# Nanobody side chains at the surface of cytidine deaminase

An arginine projects from a strand of the target, a Bacteroidota cytidine deaminase, placing a positive charge among hydrophobic neighbours. The site extends from there across several loops to a helix bearing a tyrosine and a proline. The binder is a 122-residue nanobody.

Target sequence: MAKKITQQVEAELFDISELSTVEKSLVDHAISAVENAYAPYSNFHVGAAVLLNNGEVVKGSNQENAAYPSGLCAERVAIFSAGANYPSEQVKMIAIAAKPKDARDFVMASSCGNCRQAMMEYESKQDEPIQLLFVRPNNEILKTTVGDLLPFGFDSKSLKGA

Starting nanobody sequence: QVQLVETGGGLVQPGGSLRLSCTASGFTIGDSDMYWVRQAPGKGLEWLSGIDSLLGLKSYARSVKGRFTISRDNAKNTLYLQMNSLQPDDTAVYFCVKISGMGLFGGIRSYWGQGTQVTVSS

Computed backbone of the complex, before any changes:
Amino acid sequence: MAKKITQQVEAELFDISELSTVEKSLVDHAISAVENAYAPYSNFHVGAAVLLNNGEVVKGSNQENAAYPSGLCAERVAIFSAGANYPSEQVKMIAIAAKPKDARDFVMASSCGNCRQAMMEYESKQDEPIQLLFVRPNNEILKTTVGDLLPFGFDSKSLKGA
Amino acid sequence: QVQLVETGGGLVQPGGSLRLSCTASGFTIGDSDMYWVRQAPGKGLEWLSGIDSLLGLKSYARSVKGRFTISRDNAKNTLYLQMNSLQPDDTAVYFCVKISGMGLFGGIRSYWGQGTQVTVSS
Repeated sequence: MAKKITQQVEAELFDISELSTVEKSLVDHAISAVENAYAPYSNFHVGAAVLLNNGEVVKGSNQENAAYPSGLCAERVAIFSAGANYPSEQVKMIAIAAKPKDARDFVMASSCGNCRQAMMEYESKQDEPIQLLFVRPNNEILKTTVGDLLPFGFDSKSLKGA
Repeated sequence: QVQLVETGGGLVQPGGSLRLSCTASGFTIGDSDMYWVRQAPGKGLEWLSGIDSLLGLKSYARSVKGRFTISRDNAKNTLYLQMNSLQPDDTAVYFCVKISGMGLFGGIRSYWGQGTQVTVSS
């Protein structure tokens, strides 16, 4: 008989006025990065901002390609750049903002599995979880962690055995 | 292969109601962020509503909040947009949209249905 295993995930909704100054600043960086997206095929612009423990912010935006496998999501542009440029720093927080091209309002875009797995690698390398902030319409922010986004994700513990 | 097929458009009088359906194949609709987008004649694309894959939280553009309701039926693999209090400015082609992160290879691809025409006129 199969054994059922479950895992709870948690997220919190905030009005942007409830965020700390650091969190608001990171959200603003993600929003700003949306303007740099190259998305002629989806017309869906995503910006990401990674906050490191040393206070540095690394931004990314989705960079699409006619050969779709050659493109890269905003989250991976940002976190790979952070890892490459600041290899000894821990990732504290990531903010993500998304909207269709020319839209007034931001919408929530959940990170894809590849983006979640890429972020999970960095969370698994450090002791503290990585906080995630998703911009939503109407000045709402969804706050969660990378681990909550990918509860059955692959990490180094999976390689060392269950 | 991912396919999205919108139905339920048509002609309706001002103040009327319509329900759009988007039947998905090639993926499980409840596991994806799904959106409704419209394009009025001579206008650009307008994002209307979405439902996220993380918690199923719904969102609406200010132009339609309170009048339109997004929902999904995972058993039928179908997304819905209930449109109430329709006005002539709601006349447009309505599209169902899924965004894909391309799995192992990265990149982003949008998947769009063919669209369904909604016309609001007396």

All structures and all judgements about binding here come from computation rather than experiment. Numbering is sequential along each chain and follows no antibody scheme. Each trial makes one or two substitutions in the running best, initially the starting nanobody, and is compared with it.

## CDR3 and CDR2 along the helices and strands

Trial 1. L104, in the binder's CDR3 loop, only grazes target N114. What does L104F do?

Prediction: Binding is expected to stay about the same, and the running best is unchanged. Phenylalanine also just brushes N114, so its extra bulk probably finds little surface to cover.

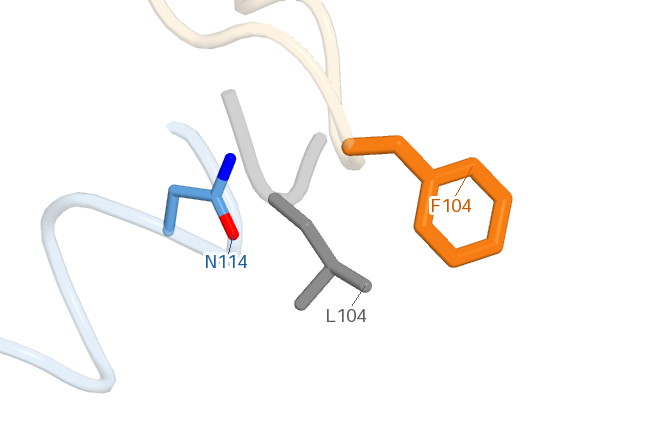
L104F beside target N114, with the old side chain gray, the new one orange and target residues blue, as in all the close-ups. Throughout, dashed lines are the polar contacts of just the one model drawn; some don't hold up in repeat predictions, and the text doesn't count them.

Trial 2. Binder L55 in CDR2 lightly touches target A11 and L142, while binder M102 in CDR3 rests against target Y68. How does L55F/M102I fare?

Prediction: The pair leaves predicted binding essentially level and is not kept. F55 packs against A11 and L142, whereas I102 gives up Y68 and only skims target C112. A gain may offset a loss, though neither substitution is tested alone.

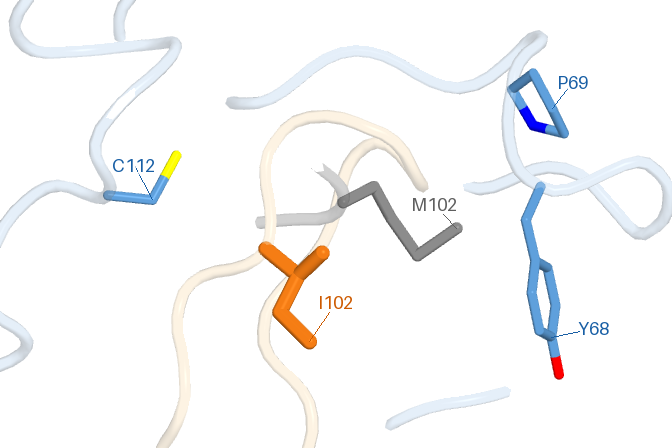
M102I with target Y68, P69 and C112.

## CDR2 against the target's strands

Trial 3. Binder L57 lies against target L13 and the strand arginine, R136. What follows from L57W?

Prediction: Tryptophan is predicted to diminish binding, so leucine stays. The variant cannot be placed reliably on the target. The broad, rigid indole may fit poorly where a smaller aliphatic side chain lies comfortably.

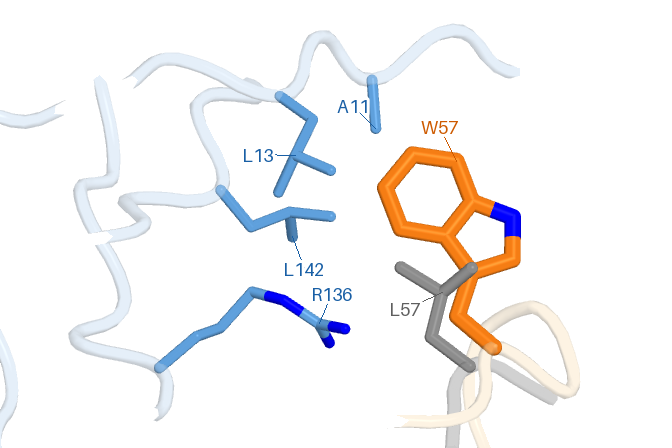
L57W with target A11, L13, R136 and L142.

Trial 4. Tyrosine offers a smaller ring and a hydroxyl. What happens when L57Y replaces the same leucine against target L13 and R136?

Prediction: This substitution is also predicted to diminish binding and is dropped. Again no dependable bound arrangement emerges. Together, the two trials suggest that large aromatics do not suit this position.

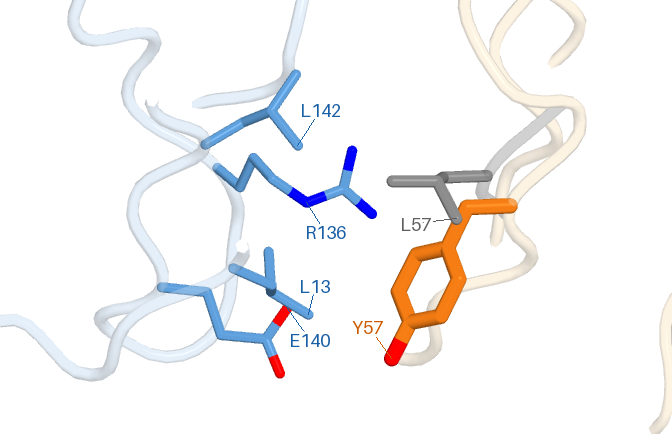
L57Y with target L13, R136, E140 and L142.

Trial 5. Binder L54 contacts target M108 and L149. How does the design respond to L54K?

Prediction: The model points to diminished binding, and L54 remains. The variant's placement is uncertain, but a likely cost is burying a charged amine against methionine and leucine, which cannot replace the water it loses.

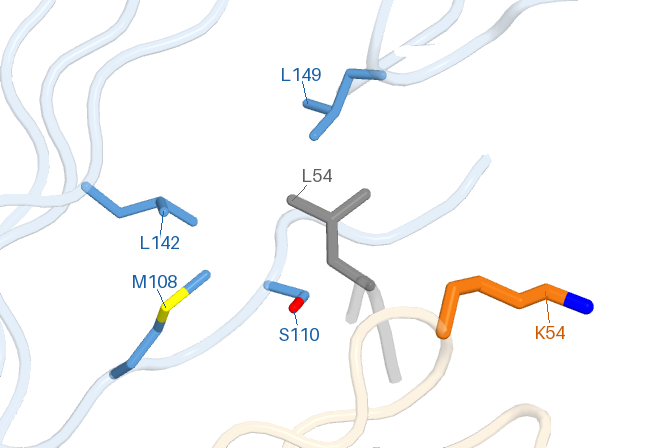
L54K laid onto the earlier design's pose, with target M108, S110, L142 and L149.

Trial 6. Binder K58 makes only glancing contact with target R136. What is the effect of K58P?

Prediction: Proline is predicted to boost binding, and K58P enters the running best. Its backbone accepts a hydrogen bond from R136, although binder L54 loses contact with target M108. Proline may hold the backbone in a suitable shape, and removing a positive charge near the arginine may also help.

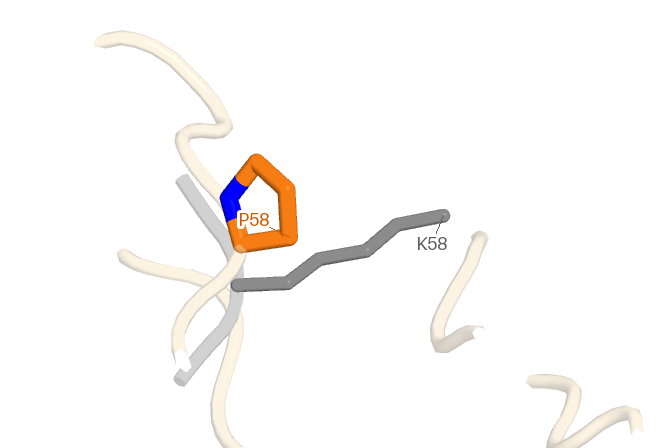
K58P, with no target residue close enough to be drawn.

## Contacts with the target's loops and their flanks

Trial 7. Binder D33 in CDR1 sits against target A109 and S110, hydrogen bonding to both the backbone and the side chain of that serine. What does D33Y do?

Prediction: It is predicted to diminish binding sharply and is set aside. No trustworthy pose is found. Tyrosine probably cannot reproduce the compact carboxylate's hydrogen bonds, and it may crowd the target loop.

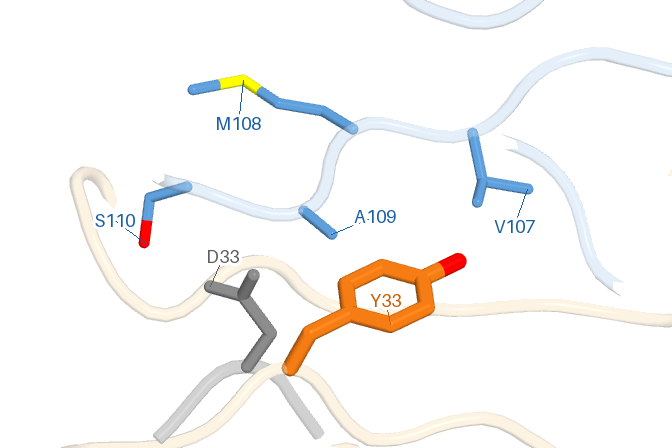
D33Y with target V107, M108, A109 and S110.

Trial 8. The backbone of binder P58 hydrogen bonds to target R136, and that of binder G106 in CDR3 to the backbones of target L72 and C73. How does P58Y/G106F compare?

Prediction: Greatly diminished binding is expected, so the running best stands. The pose shifts: Y58 hardly reaches R136, and F106 trades the backbone bonds for packing against target Y68 and P69. Binder W47 and L54 gain contacts, while binder D33 loses its packing against target S110. Replacing both a proline and a glycine may reshape the loops, but the cost cannot be assigned to either alone.

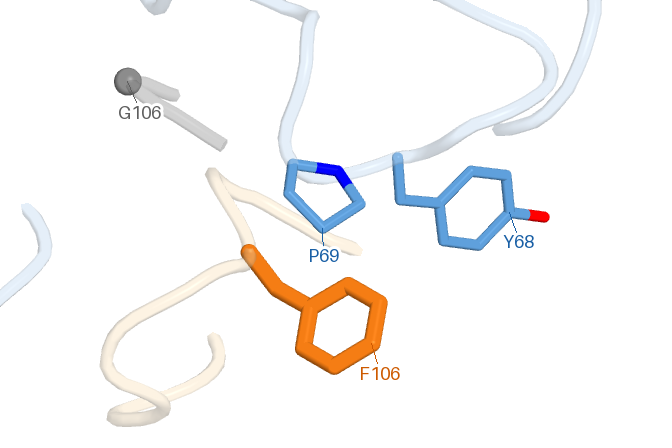
G106F with target Y68 and P69, the old binder laid onto the new pose.

Trial 9. Binder Y35 leans on target V107 and hydrogen bonds to the backbone of target M108, while binder R109 lies against target Y68. What comes of Y35R/R109G?

Prediction: The pair is predicted to diminish binding severely and is discarded. The complex is too uncertain for its contacts to be read. Losing the tyrosine's fit, the arginine's packing or both could be responsible.

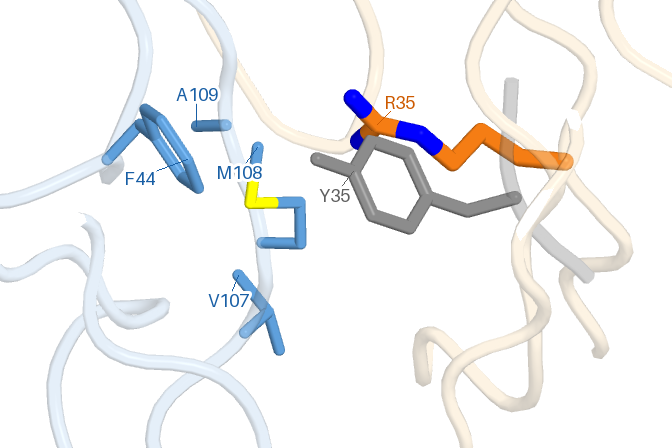
Y35R with target F44, V107, M108 and A109.

Trial 10. Binder P58 meets target R136 through a backbone hydrogen bond. What happens with P58E?

Prediction: Glutamate is predicted to diminish binding, and proline is retained. The backbone bond survives, but binder R62 comes near the like-charged target R104, and binder I108 loses contact with target F44. Neither that bond nor a charge opposite to R136 seems sufficient, which suggests that proline's rigidity matters.

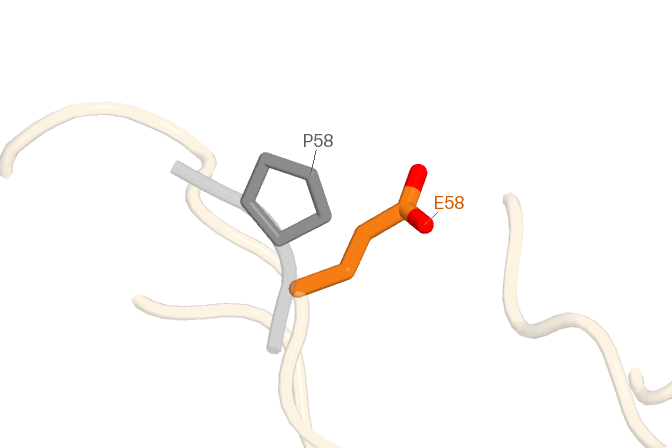
P58E, with no target residue near enough to be shown.

Trial 11. Binder R109 in CDR3 packs against target Y68. How does R109F fare?

Prediction: Computed binding diminishes, so arginine stays. Phenylalanine still packs against Y68, and the contacts do not explain the difference. Arginine's charge or flexibility may suit this spot better.

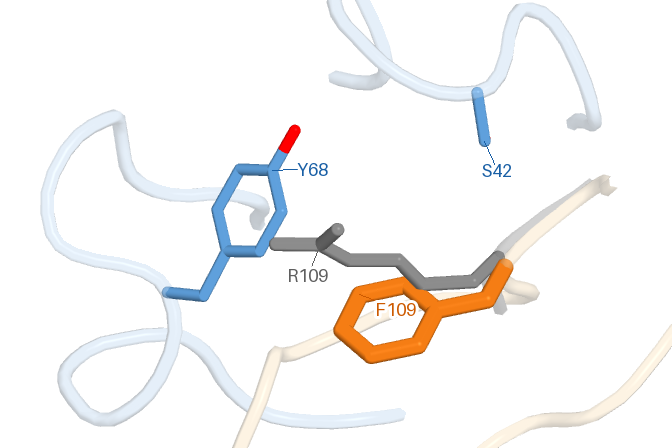
R109F with target S42 and Y68.

Trial 12. Binder D33 touches target A109 and hydrogen bonds to target S110. What does D33I, with a side chain nearer its own size, do?

Prediction: Isoleucine is predicted to diminish binding by a wide margin and is rejected. The model settles on no reliable arrangement. Since an aromatic and an aliphatic replacement both fare badly, aspartate's polar contacts probably matter as well as its size.

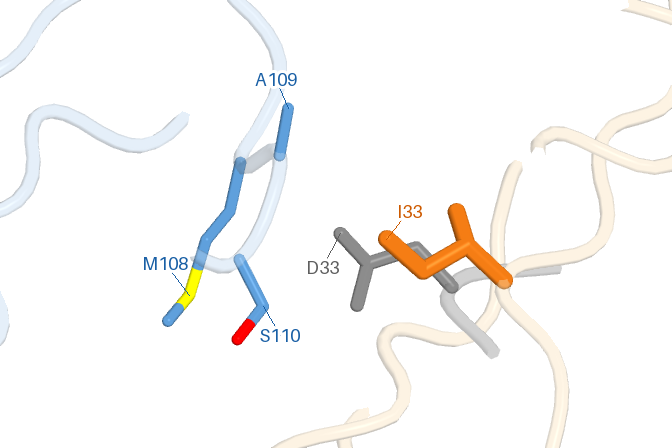
D33I with target M108, A109 and S110.

Trial 13. Binder Y35 covers target V107 and bonds to the backbone of target M108. What is the effect of Y35T?

Prediction: The model indicates greatly diminished binding, and Y35 stays. No convincing pose emerges. Threonine has a hydroxyl but is probably too short to deliver it to the same place, and it lacks the ring's packing surface.

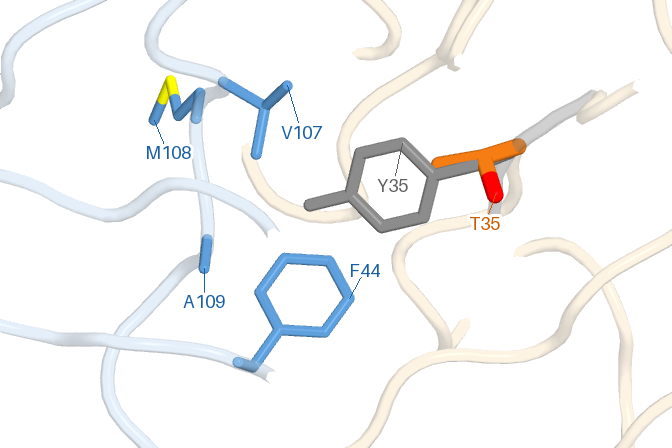
Y35T with target F44, V107, M108 and A109.

## Across the CDR2 and CDR3 surfaces

Trial 14. Binder L55 just brushes target A11 and L142, and binder G101 scarcely reaches target C112. What follows from L55F/G101A?

Prediction: Together they are predicted to boost binding, and both are carried forward. F55 packs against A11 and L142, and A101 against C112. Binder L54 regains target M108 and binder I99 and I108 meet target A109, while binder R109 leaves target Y68. Fuller hydrophobic packing is a plausible reason. Neither substitution is isolated, and L55F makes no clear difference when paired with M102I, so the credit belongs to the pair.

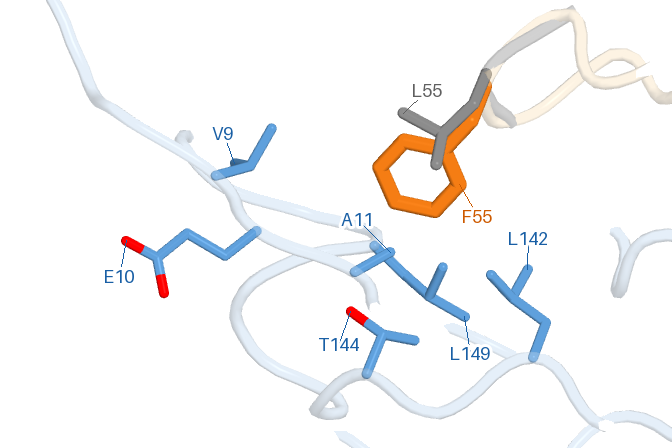
L55F with target V9, E10, A11, L142, T144 and L149.

Trial 15. Binder S59 in CDR2 rests on target P137. How does S59Q compare?

Prediction: Little change in binding is expected, and the substitution is not adopted. Glutamine touches target V107, M108 and P137 and hydrogen bonds to the M108 backbone, while CDR3 also gains contacts. However, binder D52 loses its salt bridge to target R136, and binder W47 and L54 lose packing. These changes may cancel.

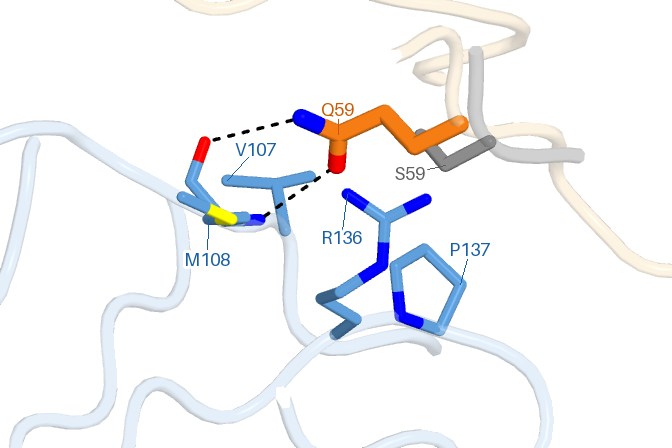
S59Q with target V107, M108, R136 and P137.

Trial 16. With binder S59 still against target P137, what does S59W do?

Prediction: Tryptophan is predicted to boost binding and joins the running best. It spans target V107 and P137, and its flat ring probably suits these nonpolar side chains. Binder R62 gains packing and a hydrogen bond with target N138, and binder D33 meets target A109, which may contribute. Binder L54, I99 and G103 give up some contacts.

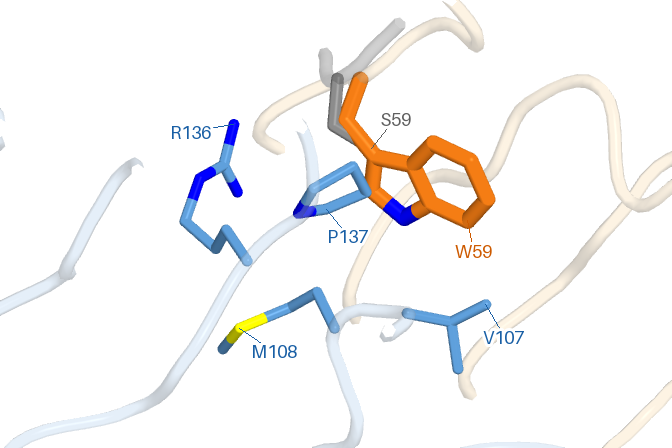
S59W with target V107, M108, R136 and P137.

Trial 17. Binder G106 shares a backbone hydrogen bond with the backbone of target C73. What comes of G106N?

Prediction: Modelled binding holds roughly steady, so glycine remains. Asparagine loses the C73 bond but hydrogen bonds to the backbone of target P69 and to target R76, against which it also packs. One set of polar contacts seems to stand in for another.

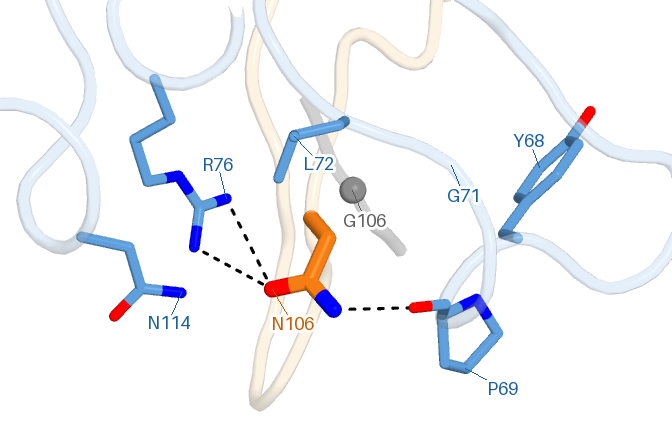
G106N with target Y68, P69, G71, L72, R76 and N114.

Trial 18. Binder F55 lies on target A11 and L142, and binder L57 on target L13. How does F55Y/L57A fare?

Prediction: The pair is predicted to diminish binding and is not kept. Y55 retains the ring's contacts, adds target E10 and T144, and hydrogen bonds to T144. A57 loses L13 but makes a backbone hydrogen bond to target R136, which binder W59 now touches too. Lost leucine packing or the cost of burying a hydroxyl may outweigh these additions, though the two effects cannot be separated.

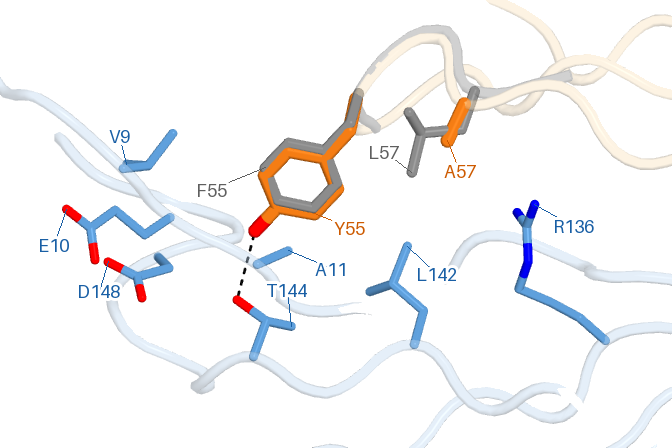
F55Y/L57A with target V9, E10, A11, R136, L142, T144 and D148.

## The whole interface

The best design in this ranked series carries L55F/K58P/W59 in CDR2, the last from S59W, together with G101A in CDR3. These substitutions are predicted to boost binding greatly over the start, and the interface is modelled with confidence.

Final nanobody sequence: QVQLVETGGGLVQPGGSLRLSCTASGFTIGDSDMYWVRQAPGKGLEWLSGIDSLFGLPWYARSVKGRFTISRDNAKNTLYLQMNSLQPDDTAVYFCVKISAMGLFGGIRSYWGQGTQVTVSS

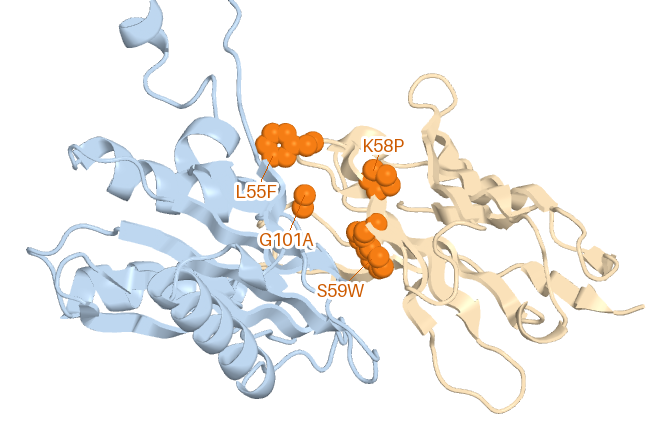
The whole final complex, with the target pale blue, the binder pale orange and the side chains that differ from the start as orange spheres.

In CDR1, the predictions favor precise polar contacts with the target loop from V107 to S110. Binder position 33 calls for aspartate, bonded to target S110, and position 35 for tyrosine, which covers target F44 and V107 while bonding to the target's M108 backbone. Every variant that replaces either is predicted to bind far less well.

In CDR2, they favor hydrophobic side chains of suitable shape: leucines at 54 and 57, proline at 58 and tryptophan at 59. Phenylalanine at 55 is supported in combination with alanine at 101 in CDR3. Target R136 is met by the backbone of binder P58 and by a salt bridge from binder D52, a residue no trial varies.

CDR3 appears more tolerant, accepting phenylalanine at 104 or asparagine at 106 without predicted gain, although arginine is preferred to phenylalanine at 109.

The predictions argue against lysine at binder position 54, large aromatics at 57 and giving up the proline at 58. They also caution against choosing a side chain simply because it touches more of the target, since new contacts can come at the expense of existing ones.